# Mutating a nanobody against a Halomonas nucleotidyltransferase

The target is a DUF6036 family nucleotidyltransferase from Halomonas.

Target sequence: MVTQSNVPNVEVYVASALDVAISKLGRFGDRDQHDIQALLQLPYVDIGEFERLAREAISYYVGDETRILGNLKVVLDNYHA

Starting nanobody, numbered sequentially like the target: DVQLQESGGGLVQAGGSLRLSCAASGSSISRYVVGWWRQAPGKEREFVARIFSESDIKLADSVKGRFTISIDSAENTLALQMNRLKPEDTAVYYCFAVRGGDYWGQGTQVTVSS

Here is the predicted structure of the unmutated complex.
């Protein structure tokens, strides 16, 4: 048996947090914006990975892709605010 | 918070070229997703192109290979270079900028004669 870390499911935890944050870009109400900021502050969650995954998800989107990309710009700018 | 002013439209023969410009004021254009939509008479608006970043540019299939979109950060302008124009490209072209909300210019007419 090979063990790499005793923080099992960190990859699943981060993926779940990122998936939830990305899903909120669509509606992007006040609660969604707050939730995204909170999720991005969680341990092991990386802003660069969030952006990469968000852009990938949006590239498959049917509909108002431009609006969702605009919401992503807000999130990225606010991350450092 | 950003104001957009298009220019460069006009009448051109099929096969010709035009360069549209969109001057932004009030905010840096690089903070937005920016691009162009167009609307021909009696039709719904049609996506043309947008820039998220230098490495993330999208063009509509109908204009790929003919149109190029770019930002000049020093001049705070967005450009659309339109080559090998066809009568089907005839439309009012609108510059847009999106960041939470959306902002639009008033449009510039492009007319391509056969």
């Amino acid at each position: 048996m090979v063990t790499q870390s005793n923080v099992p499911n960190v990859e699943v935890y981060v993926a779940s947090a990122l998936d939830v944050a990305i899903s909120k870009l669509g509606r992007f109400g006040d609660r969604d914006q707050h939730d995204i900021q909170a999720l991005l502050q969680l341990p092991y969650v990386d802003i660069g990975e969030f952006e990469r995954l968000a852009r990938e998800a949006i590239s498959y989107y049917v509909g108002d892709e431009t609006r969702i990309l605009g919401n992503l710009k807000v999130v990225l700018d606010n991350y450092h605010a | 918070d950003v104001q957009l002013q298009e220019s460069g439209g006009g009448l051109v023969q099929a096969g010709g070229s035009l360069r549209l410009s969109c001057a932004a004021s009030g905010s840096s254009i690089s903070r937005y997703v920016v691009g162009w939509w167009r609307q021909a008479p009696g039709k719904e608006r049609e996506f043309v192109a947008r820039i998220f970043s230098e490495s993330d540019i999208k063009l509509a299939d109908s204009v790929k290979g003919r149109f190029t979109i770019s930002i000049d950060s020093a001049e705070n302008t967005l450009a659309l270079q339109m080559n090998r124009l066809k009568p089907e490209d005839t439309a009012v072209y609108y510059c847009f900028a999106v960041r939470g909300g959306d902002y639009w210019g008033q449009g510039t007419q492009v007319t391509v004669s056969s």

All structures here are computer models, and their effects on binding are predicted rather than measured.

## Across the three loops

Problem: The starting nanobody is our first parent sequence, and a design replaces the parent only by beating it. Its CDR1 residue Tyr32 grazes target Lys73. Is Tyr32Ile predicted to improve complementarity?

Solution: No, predicted binding worsens. Isoleucine also just grazes Lys73. Elsewhere, binder Arg31, Val33 and Val98 gain contacts while Arg50 and Asp56 lose some. The aromatic ring may help position the loops.

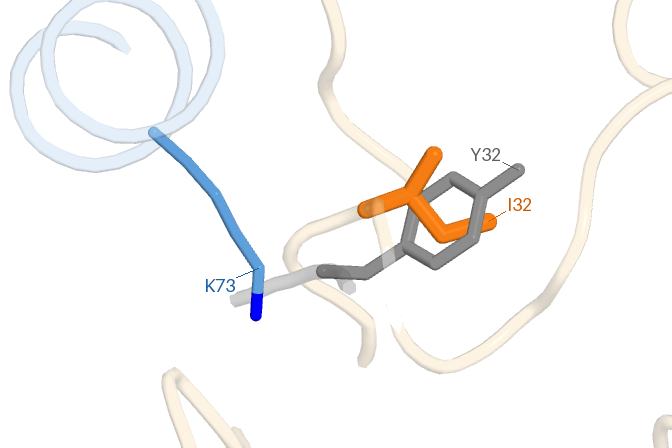
Tyr32Ile beside target Lys73, with the old side chain gray, the new one orange and target residues blue. These views use one predicted model apiece and draw its polar contacts as dashes; the text counts only contacts that most of the models share.

Problem: In CDR2, Asp56 rests against target Arg55 and forms a salt bridge with it. What is the expected outcome of Asp56Ser?

Solution: Probably unchanged binding. Serine still touches Arg55 without the charge pairing, which suggests that this salt bridge adds little. Asp56 stays.

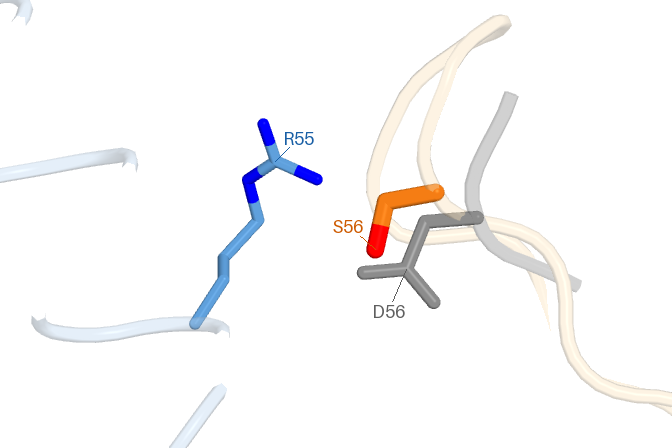
Asp56Ser beside target Arg55.

Problem: Gly100 in CDR3 skims target Gly70, Asn71 and Val74. What is the net effect of Gly100Glu?

Solution: No net effect is predicted. Glutamate leans on Val74 but finds no charged partner, so it apparently fits without contributing much. Gly100 stays.

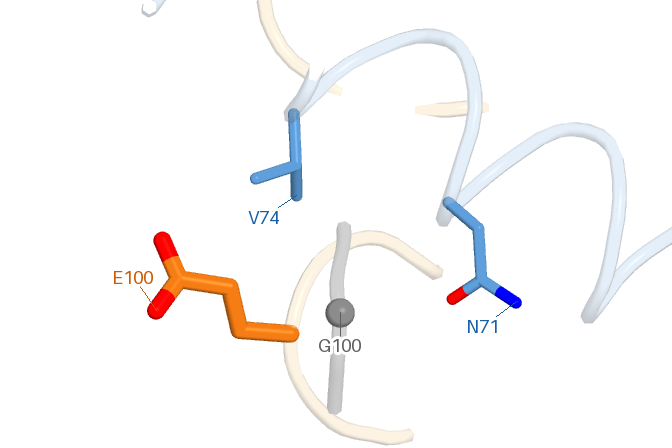
Gly100Glu with target Asn71 and Val74.

## CDR2 and its CDR1 neighbors

Problem: Phe52 in CDR2 nestles against target Arg55, Leu69, Leu72 and Lys73, and makes a backbone hydrogen bond with Lys73. Suppose we introduce Phe52Leu. What happens to binding?

Solution: Predicted binding decreases. Leucine reaches only Leu69 and Lys73, the hydrogen bond disappears, and binder Asp56 no longer rests against Arg55. A broad ring probably covers these leucines and long side-chain stems better than a smaller, branched group can.

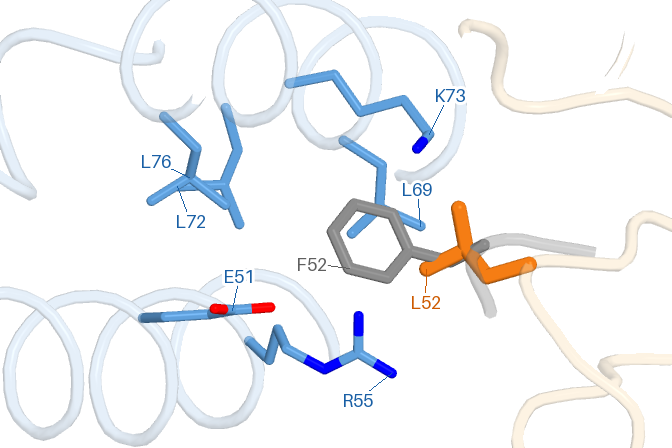
Phe52Leu with target residues including Arg55, Leu69, Leu72 and Lys73.

Problem: With Phe52 still spanning that patch in the parent sequence, what's the binding outcome of Phe52Thr?

Solution: A predicted reduction. The model cannot place this nanobody reliably, so its contacts are unknown. Small, polar threonine plausibly leaves the hydrophobic surface uncovered.

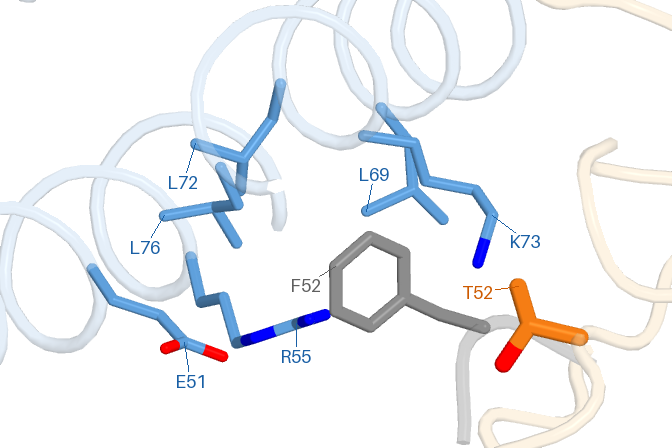
Phe52Thr with target residues including Arg55, Leu69, Leu72 and Lys73.

Problem: Next along CDR2, Ser53 makes only glancing contact with target Arg55. Is Ser53Phe predicted to improve complementarity?

Solution: No, predicted binding worsens sharply, and no trustworthy binding arrangement emerges. The ring might crowd the interface or distort the loop, but there are no contacts to check this against.

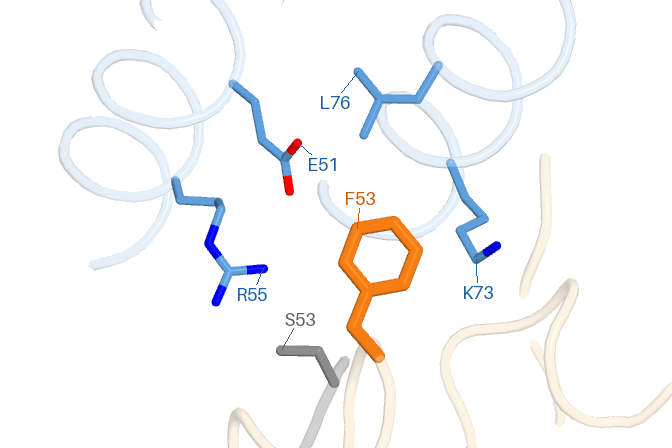
Ser53Phe with target Glu51, Arg55, Lys73 and Leu76.

Problem: Val33 in CDR1 sits against target Thr66, Leu69 and Lys73. What is the expected outcome of Val33Ile?

Solution: Probably diminished binding. Isoleucine touches Leu69 and Gly70 but gives up Thr66 and Lys73. Binder Phe52 loses its hydrogen bond with Lys73, and Asp56 its packing against Arg55. The fit seems tight enough that one extra carbon shifts the neighbors.

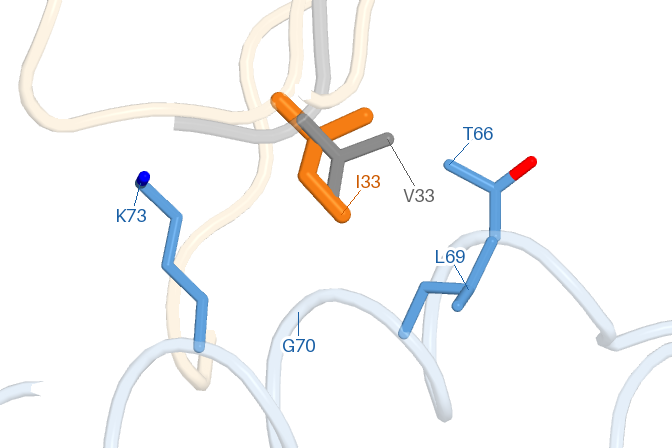
Val33Ile with target Thr66, Leu69, Gly70 and Lys73.

Problem: Phe52 covers the patch around target Leu69, while Asp56 pairs with target Arg55. What is the net effect of Phe52Leu/Asp56Thr?

Solution: A large predicted loss, with the nanobody's placement uncertain. Leu52 is already unfavorable alone, and changing Asp56 may remove further support from the weakened loop. Thr56 is not tested separately.

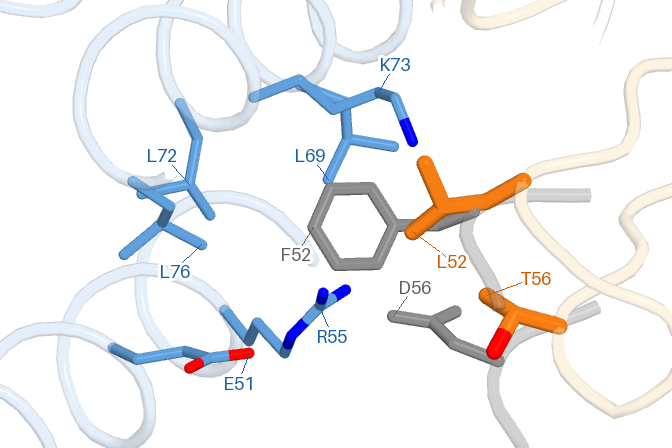
Phe52Leu/Asp56Thr with target residues including Arg55, Leu69, Leu72 and Lys73.

Problem: Ser30 in CDR1 makes a backbone hydrogen bond with target Lys73, and Asp56 has its salt bridge to target Arg55. If we introduce Ser30Arg/Asp56Gln, what happens?

Solution: Predicted binding stays put. Arg30 keeps the backbone bond, which needs no particular side chain. Gln56 lies against Arg55 and hydrogen-bonds to it, apparently an adequate substitute. The parent sequence is still the starting nanobody.

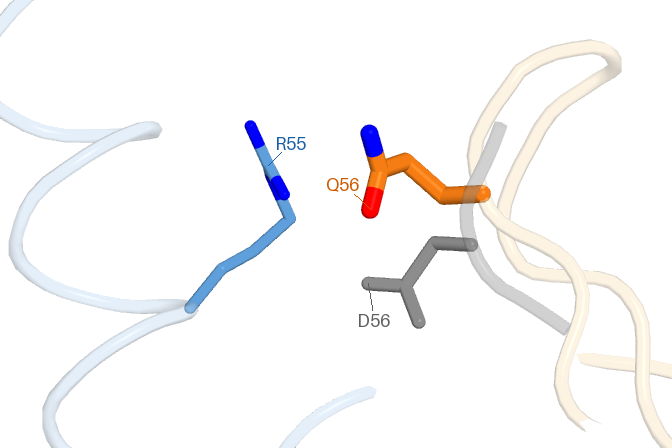
Asp56Gln beside target Arg55.

## CDR3 and CDR2 along the target helix

Problem: Arg99 in CDR3 contacts target Val74 and Asp77, forming a salt bridge with the latter. What's the binding outcome of Arg99Tyr?

Solution: A predicted improvement, and this design becomes the parent sequence. Tyrosine lies across Lys73, Val74 and Asp77 and hydrogen-bonds to Asp77. Binder Tyr32 gains a backbone bond with Lys73, and Val98 reaches target Gly70. However, binder Arg50 loses its salt bridge to target Glu65, and Asp56 its packing against Arg55. The ring likely covers more of the helix while still giving Asp77 a polar partner.

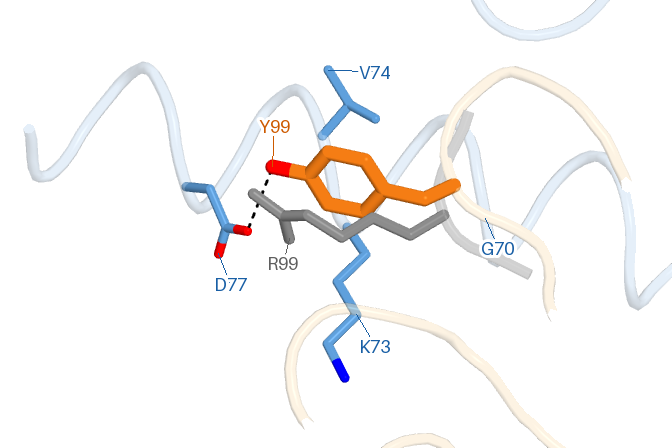
Arg99Tyr with target Gly70, Lys73, Val74 and Asp77.

Problem: Beside the new tyrosine, Val98 fits against target Thr66 and Gly70. Is Val98Trp predicted to improve complementarity?

Solution: No, predicted binding worsens greatly. Tryptophan loses both contacts and rests on target Arg67 instead, although binder Val33 picks up Gly70. Glycine lets a partner approach the helix closely, and the indole is probably too bulky for that space.

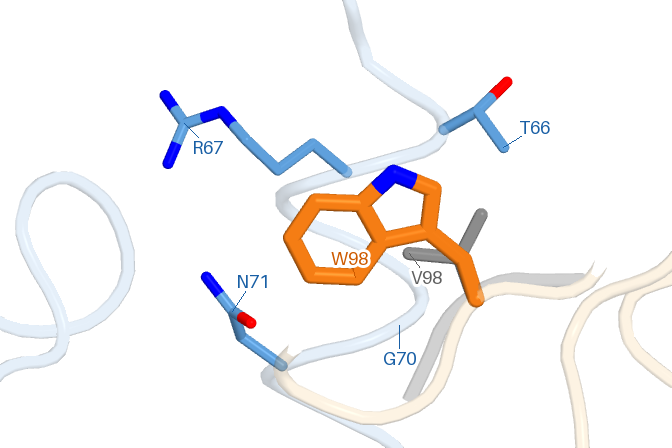
Val98Trp with target Thr66, Arg67, Gly70 and Asn71.

Problem: Ser30 still has its backbone bond with target Lys73, and Asp56 its salt bridge with target Arg55. What is the expected outcome of Ser30Gln/Asp56Trp?

Solution: Probably much diminished binding. Trp56 spreads over Arg55 and Leu69, and binder Arg50 reaches target Thr66, but binder positions 30, 32 and 52 all lose their backbone bonds with Lys73. The large ring might push the loops out of register, though neither mutation can be blamed individually.

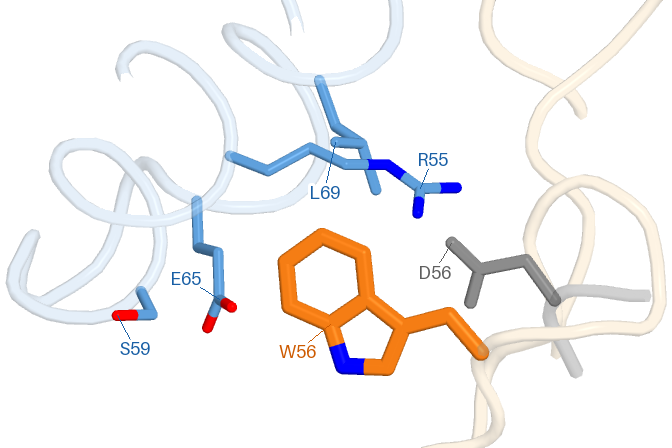
Asp56Trp with target Arg55, Ser59, Glu65 and Leu69.

Problem: Arg50 in CDR2 touches target Leu69 and sits close to the like charge of target Arg55. What is the net effect of Arg50Tyr?

Solution: No net effect is predicted. Tyrosine removes the like-charge pairing, contacts target Glu65, Thr66 and Leu69, and hydrogen-bonds to Glu65. The contacts look attractive and do not explain the lack of a gain. Arg50 stays.

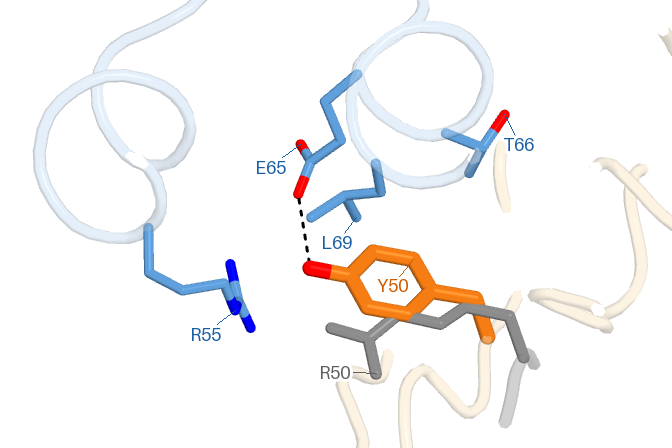
Arg50Tyr with target Arg55, Glu65, Thr66 and Leu69.

## Around target Lys73 and Thr66

Problem: Arg31 in CDR1 forms a salt bridge with target Asp77 in the starting nanobody, but in the current parent sequence it only brushes target Lys73. Suppose we introduce Arg31Lys. What happens to binding?

Solution: Predicted binding increases, and Lys31 joins Tyr99 in the parent sequence. Lys31 makes a backbone hydrogen bond with Lys73, and binder Trp37 gains a hydrogen bond to target Thr66, while Val33 slips off target Leu69. The charge is unchanged, so the slimmer side chain may simply let CDR1 settle better.

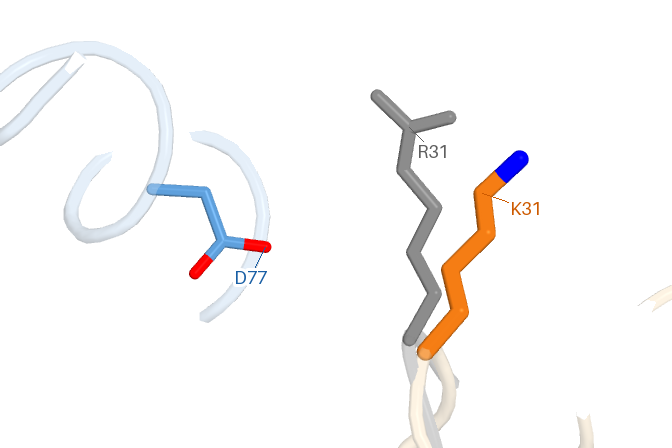
Arg31Lys near target Asp77.

Problem: Tyr32 makes a backbone hydrogen bond with target Lys73, and Phe96 in CDR3 rests on target Thr66. What's the binding outcome of Tyr32Phe/Phe96Tyr?

Solution: A predicted improvement, so both mutations enter the parent sequence. Each new residue keeps its predecessor's contact. Binder Val33 now meets target Leu69 and Gly70, and Arg50 reaches Thr66 and is no longer close to target Arg55, though Trp37 loses its hydrogen bond. Subtle repacking seems likely, but this design cannot divide the credit.

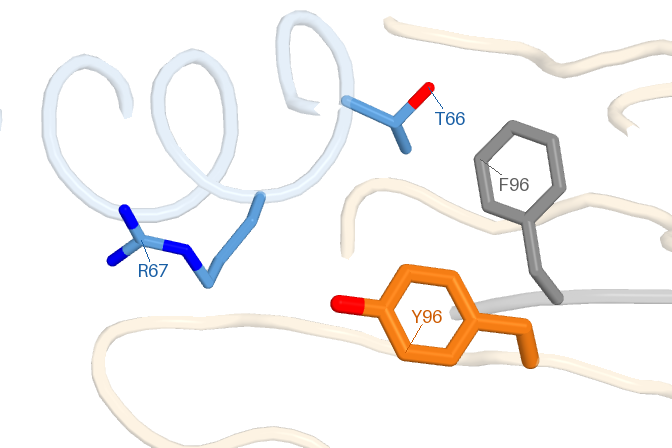
Phe96Tyr with target Thr66 and Arg67.

Problem: Gly100 now lies just within reach of target Phe28, Gly70, Asn71 and Val74. Is Gly100Leu predicted to improve complementarity?

Solution: No, predicted binding worsens sharply. Leucine contacts Val74, and binder Phe52 gains target Leu72 and Leu76. But binder Lys31 loses its bond with Lys73, Val33 leaves Gly70, and Arg50 leaves Thr66. Glutamate is tolerated here in an earlier parent, so size alone is an incomplete explanation. Leucine's branched shape or the altered surroundings may matter.

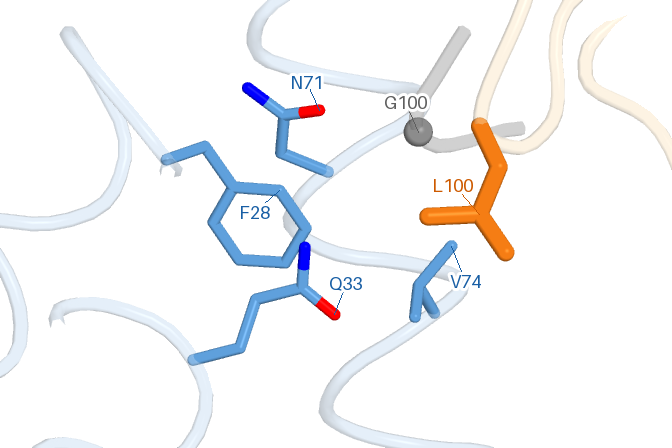
Gly100Leu with target Phe28, Gln33, Asn71 and Val74.

Problem: Tyr99 covers target Lys73, Val74 and Asp77 and hydrogen-bonds to Asp77. What is the expected outcome of Tyr99Phe?

Solution: Probably much diminished binding. Phenylalanine touches the same residues but cannot make the hydrogen bond. Binder Lys31 and Phe32 also lose their backbone bonds with Lys73, and Val33 leaves Gly70, despite added packing from Phe52 and Asp56. Only a hydroxyl has been removed, so its link to Asp77 likely helps hold the surrounding interface in place.

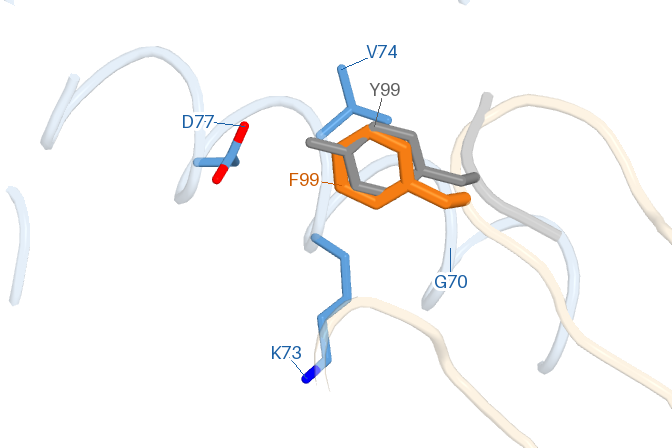
Tyr99Phe with target Gly70, Lys73, Val74 and Asp77.

Problem: Ser30 bonds with target Lys73 through the backbone, and Asp56 pairs with target Arg55. What is the net effect of Ser30Asp/Asp56Glu?

Solution: No net effect is predicted, and the parent sequence stands. Both interactions survive, and binder Arg50 adds a hydrogen bond to target Thr66. Both positions seem accommodating as long as their polar contacts and surroundings remain intact.

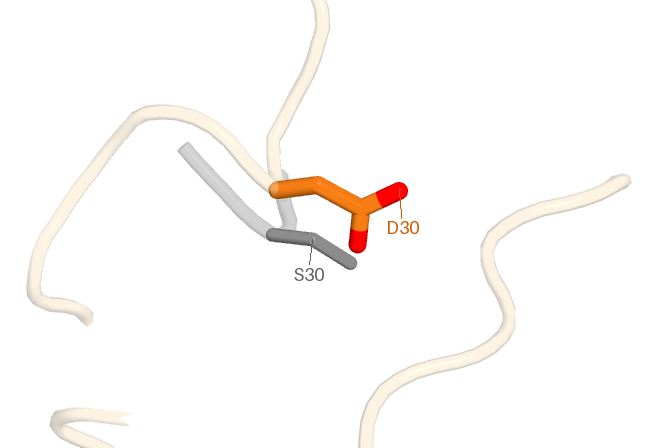
Ser30Asp, with no target residue close enough to be drawn.

Problem: Phe32 makes a backbone hydrogen bond with target Lys73. If we introduce Phe32Tyr while keeping Tyr96, what happens?

Solution: Predicted binding decreases. The backbone bond persists, binder Trp37 regains its bond to Thr66, and Phe52 touches target Leu72. However, binder Val33, Arg50 and Val98 lose contact with target Gly70, Thr66 and Arg67, respectively. This isolates a preference for Phe32 alongside Tyr96, perhaps because the hydroxyl disturbs nearby packing. It does not show whether Tyr96 helps by itself.

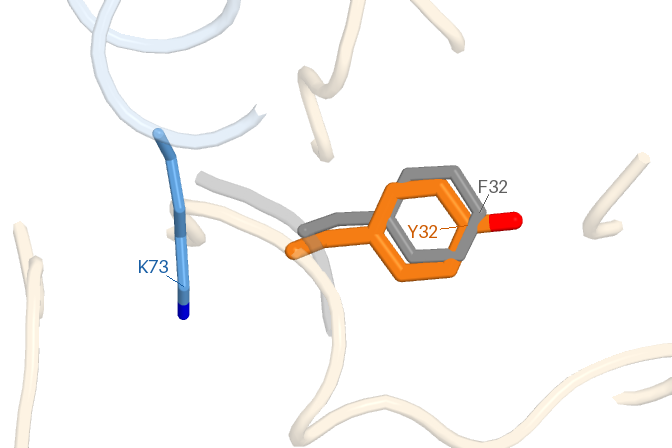
Phe32Tyr beside target Lys73.

## What this target wants from a binder

The best design carries Arg31Lys/Tyr32Phe/Phe96Tyr/Arg99Tyr. Its predicted binding is far better than the starting nanobody's, and its interface is modelled with confidence.

Final sequence: DVQLQESGGGLVQAGGSLRLSCAASGSSISKFVVGWWRQAPGKEREFVARIFSESDIKLADSVKGRFTISIDSAENTLALQMNRLKPEDTAVYYCYAVYGGDYWGQGTQVTVSS

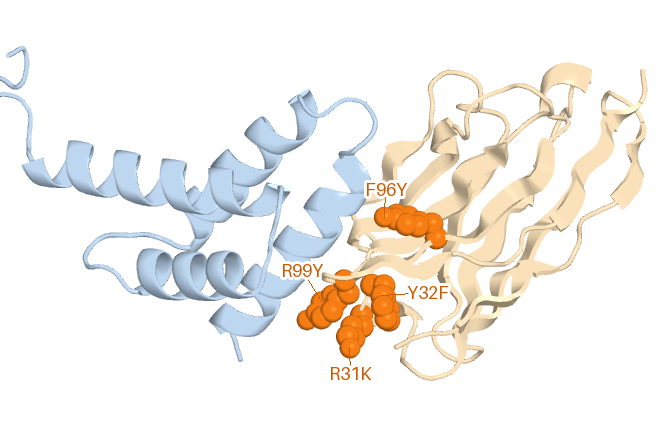
The final complex, with the target pale blue, the binder pale orange and the side chains that differ from the start as orange spheres.

The predictions favor a binder that surrounds target Lys73 with backbone hydrogen bonds, here from positions 30, 31, 32 and 52. Lysine is preferred to arginine at 31. Position 32 appears to want a ring, with tyrosine ahead of isoleucine and phenylalanine ahead of tyrosine.

Two other binder aromatics carry much of the modelled interface. Phe52 covers target Arg55, Leu69 and Lys73, and smaller replacements fare worse. Tyr99 covers target Val74 and needs its hydroxyl for Asp77. Compact valines at 33 and 98 suit the close approach around target Gly70, while an aromatic at 96 rests on Thr66.

Binder Arg50 and Lys58 form salt bridges with target Glu65 in the final model, though tyrosine does about as well at 50 and position 58 is untested. Several polar residues appear acceptable at 56, opposite target Arg55.

The predictions argue against isoleucine at 33, phenylalanine at 53, tryptophan at 98 and leucine at 100, and against combining Gln30 with Trp56. Here, a new hydrophobic contact tends not to pay when it costs the close fit to the helix or the hydrogen bonds around Lys73.